# Reshaping a minibinder against the anti-sigma F factor antagonist

The target was the anti-sigma F factor antagonist from Eubacteriales, a protein that helps regulate bacterial sporulation. Its binding site was mostly helical, with a hydrophobic patch bordered by serines and basic side chains. All structures and binding outcomes described here were computed, and none was measured.

Target sequence: MQLKFNVEDGCLIVEMHGELDHHSAEGVRIKVDNKIEELGVNKLIFDFTGVNFMDSSGIGVIIGRYKKLKDYDGKVAVVNLKPQIKKIFELSGLFKILNEYKTVQEALLSL

Starting minibinder, 88 residues: GMTLKEILKEFKEDLKYAMEENAYEIKEKSEYEVEIYVGDHIFRVVFHKEGDYVKVSLSVLGGSPKDVEVYMILITSAYLKYEGYFLD

On the target, Ile59, Ile63, Leu94 and Ile97 formed the hydrophobic centre, extended by Ile88 and Leu91, while Arg29, Arg65, Lys67, Lys70 and Lys96 supplied positive charge. The binder laid its second helix across the hydrophobic surface. Its first helix met target His22, Ser56 and Ser57, and the following loop faced the arginines. A script chose the changes, and each trial was made on, and compared with, the best design so far, called the working design.

## Trial 1: V70D

V70D was evaluated for its effect on binding, and the prediction was unfavorable. Binder Val70, in the second helix, had rested against target Tyr66 and Lys67. Aspartate formed a salt bridge with Lys67 but left Tyr66, and binder Tyr71 lost its hydrogen bond to the same lysine. The new ion pair probably did not repay the lost nonpolar contact and the cost of partly desolvating a carboxylate.

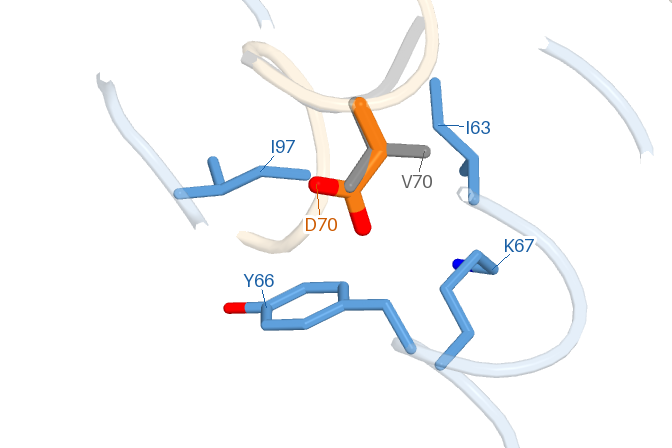
V70D beside target Tyr66 and Lys67, with the old side chain in gray, the new one in orange and target residues in blue. Only one of the repeated predictions is pictured each time, with dashes for its possible hydrogen bonds; the discussion ignores those that don't recur across predictions.

## Trial 2: L80W

With L80W, the modelled grip on the target loosened. Binder Leu80, further along the second helix, had touched target Leu91, and tryptophan reached Ile88 as well. Elsewhere, however, binder Val70 lost contact with target Lys67, and binder Ser77 with target Ser56. Making room for the indole may have disturbed the seating of the helix.

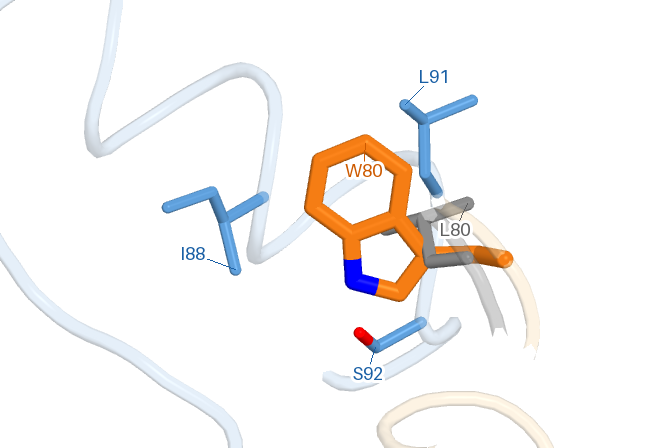
L80W with target Ile88, Leu91 and Ser92.

## Trial 3: E20D/E69N

The E20D/E69N variant was expected to bind far more weakly than the working design. In the binder's loop, Asp20 kept the salt bridge to target Arg29 but lacked the packing that the longer glutamate had provided. In the second helix, Glu69 had lain against target Lys96, whereas Asn69 found no steady partner. Shorter reach and lost charge were both plausible costs, but their shares could not be separated.

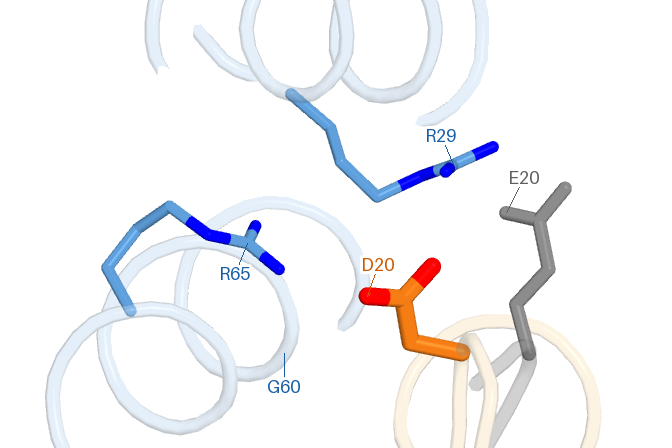
E20D with target Arg29, Gly60 and Arg65.

## Trial 4: I73G/L74Y

Upon I73G/L74Y, the complex was predicted to form far less readily. Binder Ile73 had sat among target Ile63, Ser92, Gly93, Leu94 and Ile97, and glycine only grazed that surface. Binder Tyr74 kept the leucine's contact with target Ile63, exchanged Ile59 for Gly60 and hydrogen-bonded to the backbone of Gly64. Binder Glu21 also parted from the target arginines. Contacts gained elsewhere apparently could not offset a hollowed hydrophobic centre, and glycine may also have weakened the helix.

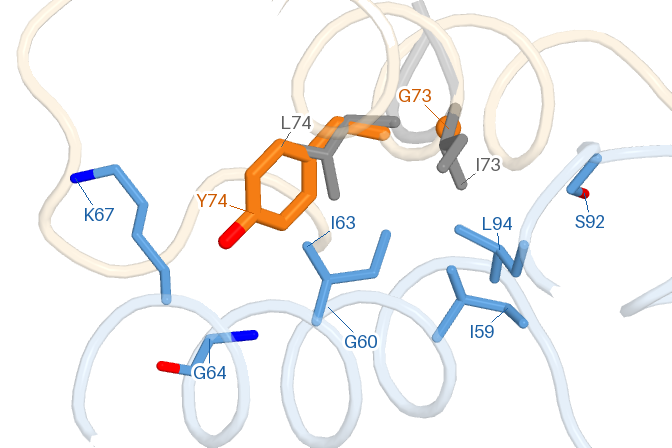
I73G/L74Y with target Ile59, Gly60, Ile63, Gly64, Ser92 and Leu94.

## Trial 5: E21L

For E21L, the computed effect on binding was neutral. Glu21 in the binder's loop had mixed surroundings: it leaned on target Arg29 and paired with Arg65, but lay near the like charge of Asp33. Leucine kept the Arg29 contact and gave up both attraction and repulsion, while binder Glu20 lost its salt bridge to Arg29. These effects may have roughly cancelled, and the change was not kept.

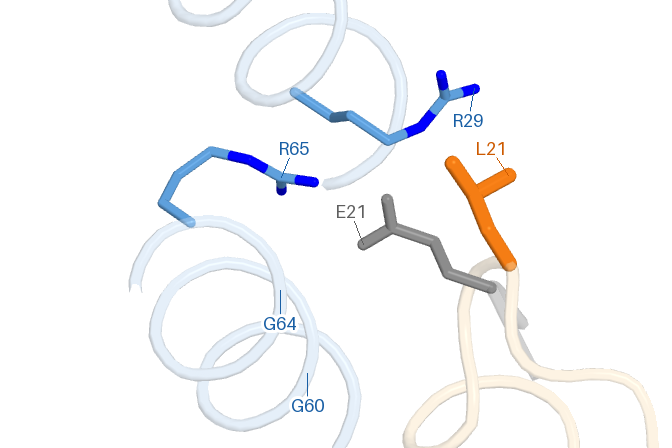
E21L with target Arg29, Gly64 and Arg65.

## Trial 6: V70I

The predicted grip of the V70I variant tightened, and it became the working design. Binder Ile70 touched target Tyr66 and Lys67, just as valine had, so no new partner explained the gain. The extra carbon may simply have filled the space against the aromatic ring and the lysine's aliphatic stem more closely. Alongside V70D, this suggested a preference for a nonpolar side chain here.

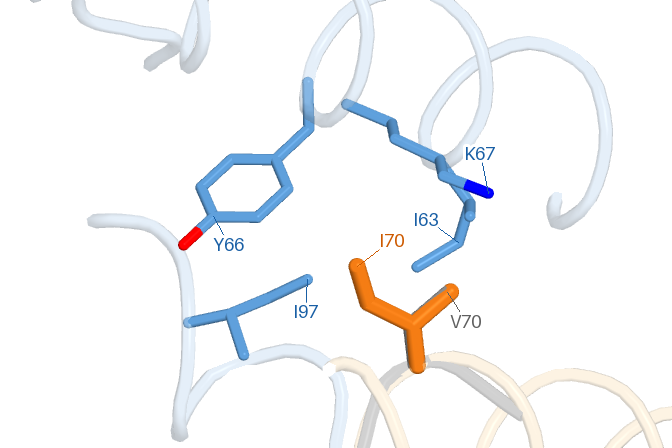
V70I with target Ile63, Tyr66, Lys67 and Ile97.

## Trial 7: A18L/E21R

A18L/E21R was expected to bind much more weakly than the working design, which now carried Ile70. Ala18 in the binder's first helix had fitted against target Ser56, which leucine merely brushed, and the backbone hydrogen bond between binder Asp14 and that serine disappeared. Binder Arg21 made no lasting contact, although Glu20 took over the bridge to target Arg65. Crowding at position 18 and positive charge facing the target's arginines could each have contributed.

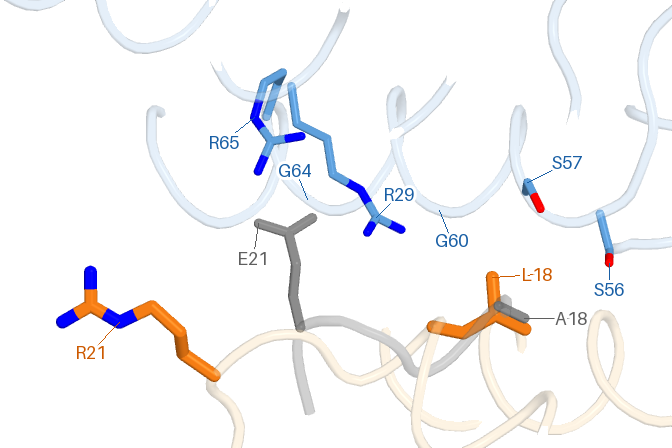
A18L/E21R with target Arg29, Ser56, Ser57 and Arg65.

## Trial 8: E21D

Upon E21D, the modelled complex formed less readily. Binder Asp21 held neither target Arg29 nor Arg65, and neighbouring Glu20 switched its salt bridge from Arg29 to Arg65. Since leucine had been tolerated without any bridge, lost ion pairing seemed an incomplete explanation. In this setting, the lost packing against Arg29, which both glutamate and leucine offered, may have mattered more.

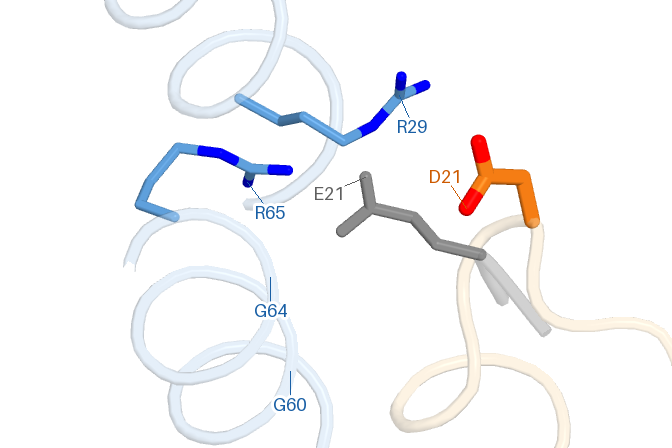
E21D with target Arg29, Gly60 and Arg65.

## Trial 9: Y17E

The computed verdict on Y17E was strongly unfavorable. Tyr17, in the binder's first helix, had spanned target His22 and Ser57, and glutamate retained only the serine. Binder Leu74 also came away from target Ile59, and a hydrogen bond gained between binder Asn22 and target Lys67 did not compensate. The broad ring probably gave the histidine a surface that a flexible, charged chain could not replace.

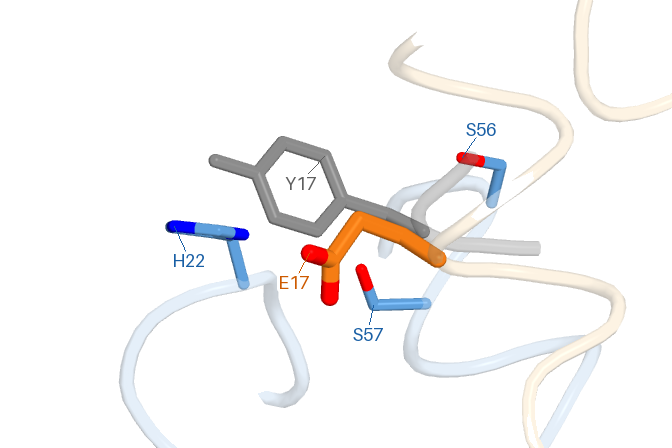
Y17E with target His22, Ser56 and Ser57.

## Trial 10: E20L/L74Y

With E20L/L74Y, the predicted hold on the target slackened. Binder Leu20 escaped the like charge of target Glu26, but lost both packing and ion pairing with Arg29. Binder Tyr74 again touched target Gly60 and Ile63 at the expense of Ile59. Either change could have been responsible. The penalty was milder than for I73G/L74Y, hinting that glycine had added to that earlier loss.

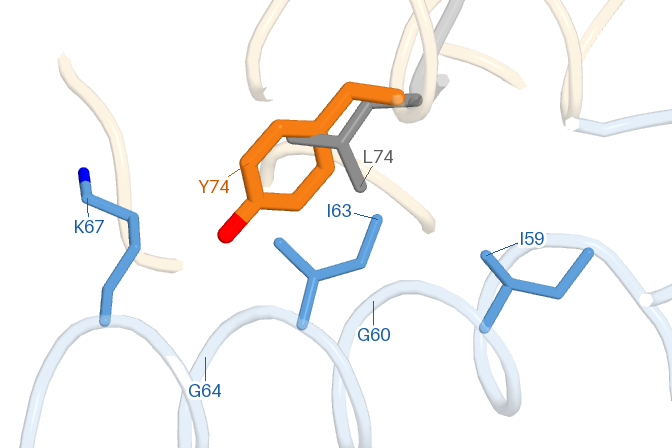
L74Y with target Ile59, Gly60 and Ile63.

## Trial 11: I73F/L74A

Far weaker binding was expected of I73F/L74A than of the working design. Binder Phe73 reached target Lys96 and kept Gly93, Leu94 and Ile97, but left Ile63 and Ser92. Binder Ala74 lost target Ile59 and scarcely reached Ile63. Together the changes appeared to uncover these central isoleucines, so extra bulk at one position did not make up for its removal next door.

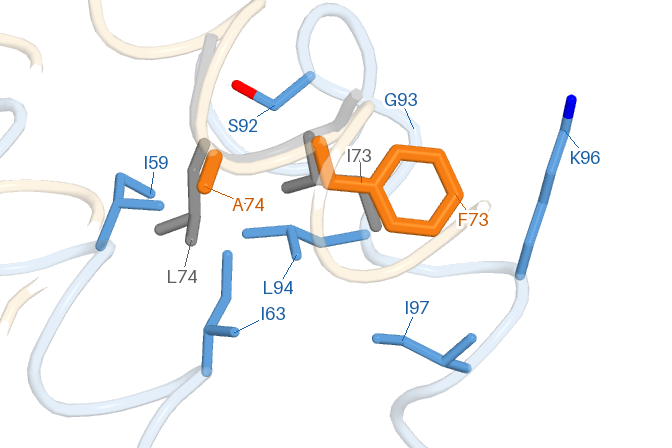
I73F/L74A with target Ile59, Ile63, Leu94, Lys96 and Ile97.

## Trial 12: E20P/S77F

Upon E20P/S77F, the complex was computed to form much less readily. The binder could not be placed reliably, so there were no new contacts to interpret. Previously, binder Glu20 had paired with target Arg29, and Ser77 in the second helix had nestled against target Ser56 and Ile59. Proline might have distorted the loop, and phenylalanine might have been too large for the serine's space.

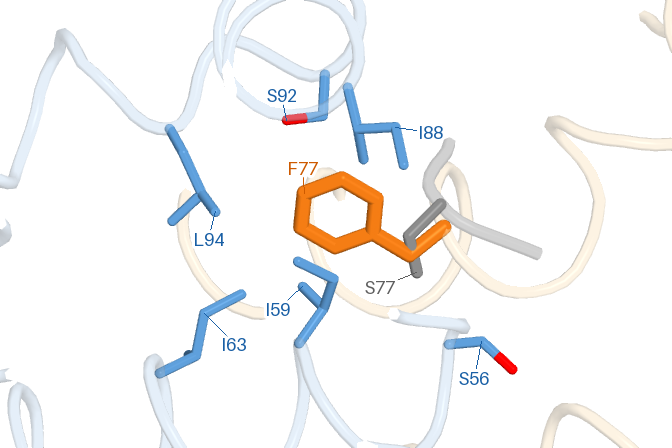
S77F with target Ser56, Ile59, Ile88 and Ser92.

## Trial 13: S77N

S77N was assessed next, and its predicted effect on binding was strongly unfavorable. Binder Asn77 retained contact with target Ser56 and Ile59 and added a hydrogen bond to the Ser56 backbone. Yet binder Asp14 and Ala18 both lost their hold on Ser56, and binder Leu74 lost Ile59. The larger side chain seemed to wedge the surfaces apart, gaining a local bond at the expense of both helices.

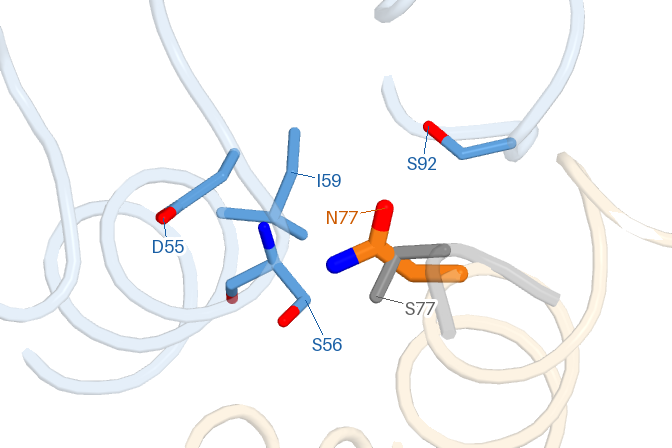
S77N with target Asp55, Ser56 and Ile59.

## Trial 14: E20M

The modelled grip of the E20M variant neither tightened nor loosened appreciably. Binder Met20 gave up the salt bridge to target Arg29, avoided repulsion from Glu26 and spread over Ala25, Arg29, Gly60 and Val61. Meanwhile, binder Glu21 stopped leaning on Arg29. Nonpolar contact apparently substituted for ion pairing without surpassing it, and the working design kept Glu20.

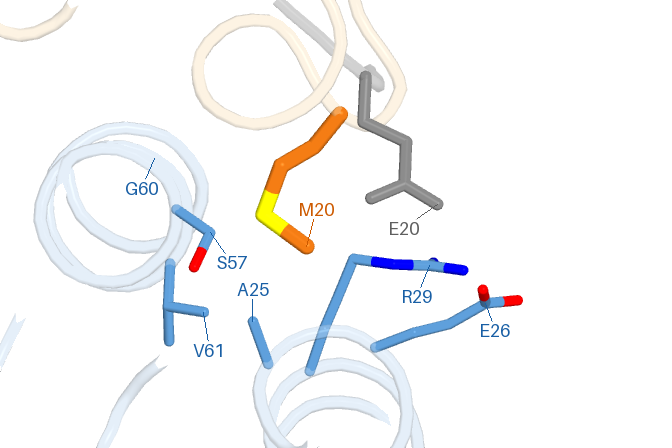
E20M with target Ala25, Glu26, Arg29, Gly60 and Val61.

## Trial 15: Y71N/L74V

Compared with the working design, Y71N/L74V was expected to bind far more weakly. In the binder's second helix, Asn71 lost the tyrosine's hydrogen bond to target Lys67, and Val74 reached target Ile63 but not Ile59. Binder Ser77 also slipped from target Ser56. Tyrosine, alanine and valine at position 74 had all forfeited Ile59, suggesting that leucine's shape mattered, although each had come with another change.

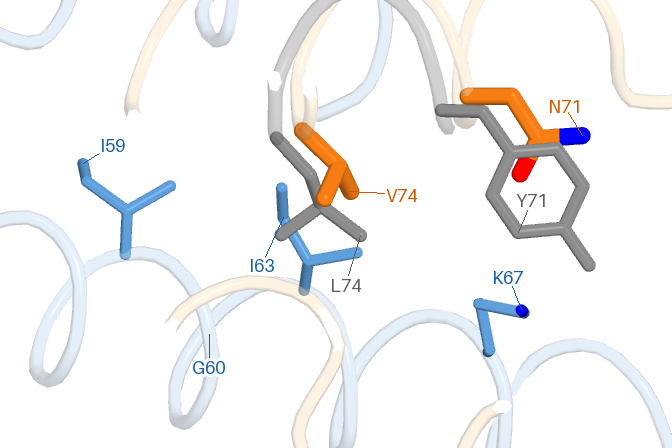
Y71N/L74V with target Ile59, Ile63 and Lys67.

## Trial 16: E69V

Upon E69V, the predicted complex formed less readily. In this working design, binder Glu69 lay against target Ile97, which valine hardly reached. The binder's loop also traded partners, with Glu20 bridging to target Arg65 and Glu21 to Arg29. Valine's short reach, its lower helix propensity or the loss of negative charge near target Lys96 could have explained the result.

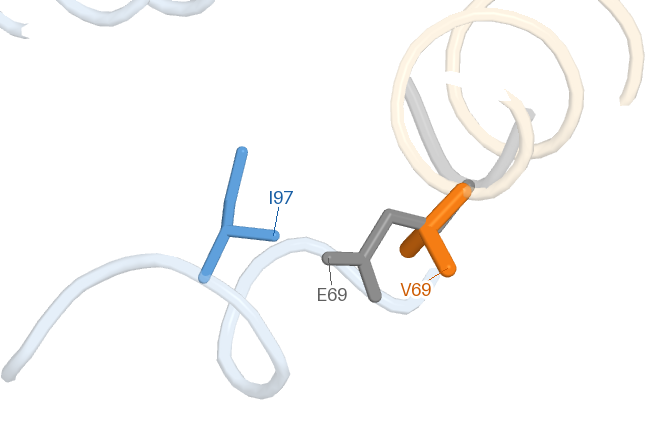
E69V with target Ile97.

## Trial 17: N22F/L80F

For N22F/L80F, the computed call on binding was favorable, and both changes entered the working design. In the binder's loop, Asn22 had only skimmed target Lys67, whereas Phe22 settled against it, although binder Tyr71 lost its hydrogen bond there. Binder Phe80 kept the leucine's contacts with target Ile88 and Leu91 and added Ser92. One ring may have covered the lysine's stem while the other fitted where tryptophan had seemed too bulky. Neither was tested alone, so the credit belonged to the pair.

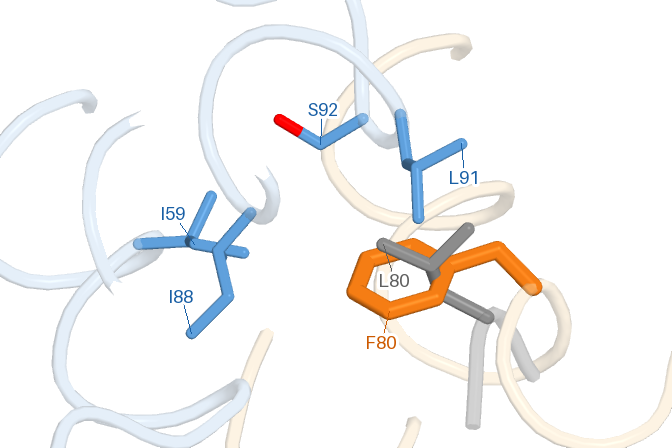
L80F with target Ile88, Leu91 and Ser92.

## Trial 18: E21D/I73T

With E21D/I73T, the predicted grip stayed about the same, and neither change was kept. Unlike in trial 8, binder Asp21 formed salt bridges with target Arg29 and Arg65, and it avoided Asp33. Both it and binder Phe22 touched target Gly64. Binder Thr73 preserved the isoleucine's partners except target Gly93, perhaps because it shares that branched shape. The neighbouring Phe22 may have made aspartate more acceptable, though a gain in the loop could also have masked a loss in the helix.

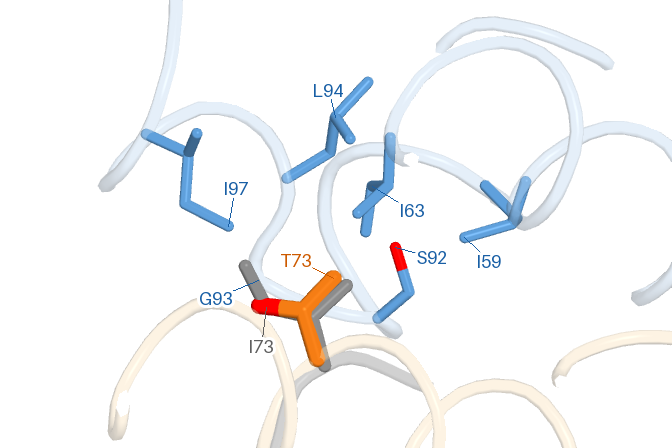
I73T with target Ile63, Ser92, Gly93, Leu94 and Ile97.

## The final design: N22F/V70I/L80F

The best design combined V70I with N22F/L80F. It was predicted to bind far better than the starting design, and its interface was modelled with confidence.

Final sequence: GMTLKEILKEFKEDLKYAMEEFAYEIKEKSEYEVEIYVGDHIFRVVFHKEGDYVKVSLSVLGGSPKDVEIYMILITSAYFKYEGYFLD

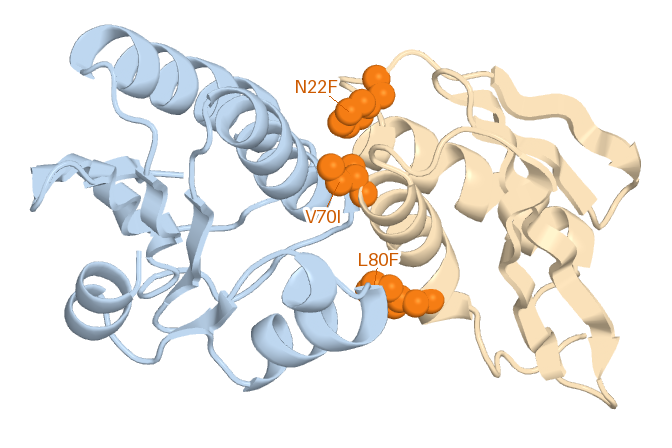
The whole final complex, with the target in pale blue, the binder in pale orange and the side chains changed by N22F/V70I/L80F as orange spheres.

## What this target wants from a binder

The predictions favored a closely fitted, largely nonpolar face on the binder's second helix. Binder Ile70 covered target Ile63, Tyr66 and Lys67, Ile73 sat in the hydrophobic centre, and Leu74 spanned target Ile59 and Ile63. Threonine at 73 was tolerated alongside E21D. Phenylalanines at binder positions 22 and 80 were favored as a pair, facing target Lys67 and the patch around Leu91, respectively.

Around target His22 and Ser56, the models favored an aromatic Tyr17, a small Ser77 and, less certainly, a small Ala18 on the binder. Acidic binder residues at 20, 21, 67 and 69 complemented the basic border, although Met20 or Leu21, each still in contact with target Arg29, served about as well.

The single changes that the predictions argued against were aspartate at 70, glutamate at 17, asparagine at 77, tryptophan at 80, valine at 69 and, depending on context, aspartate at 21. Pairs that replaced Leu74, added bulk at 18 or 77, or shortened both Glu20 and Glu69 also fared poorly. A new hydrogen bond or salt bridge was generally a poor trade in these models when it displaced existing packing.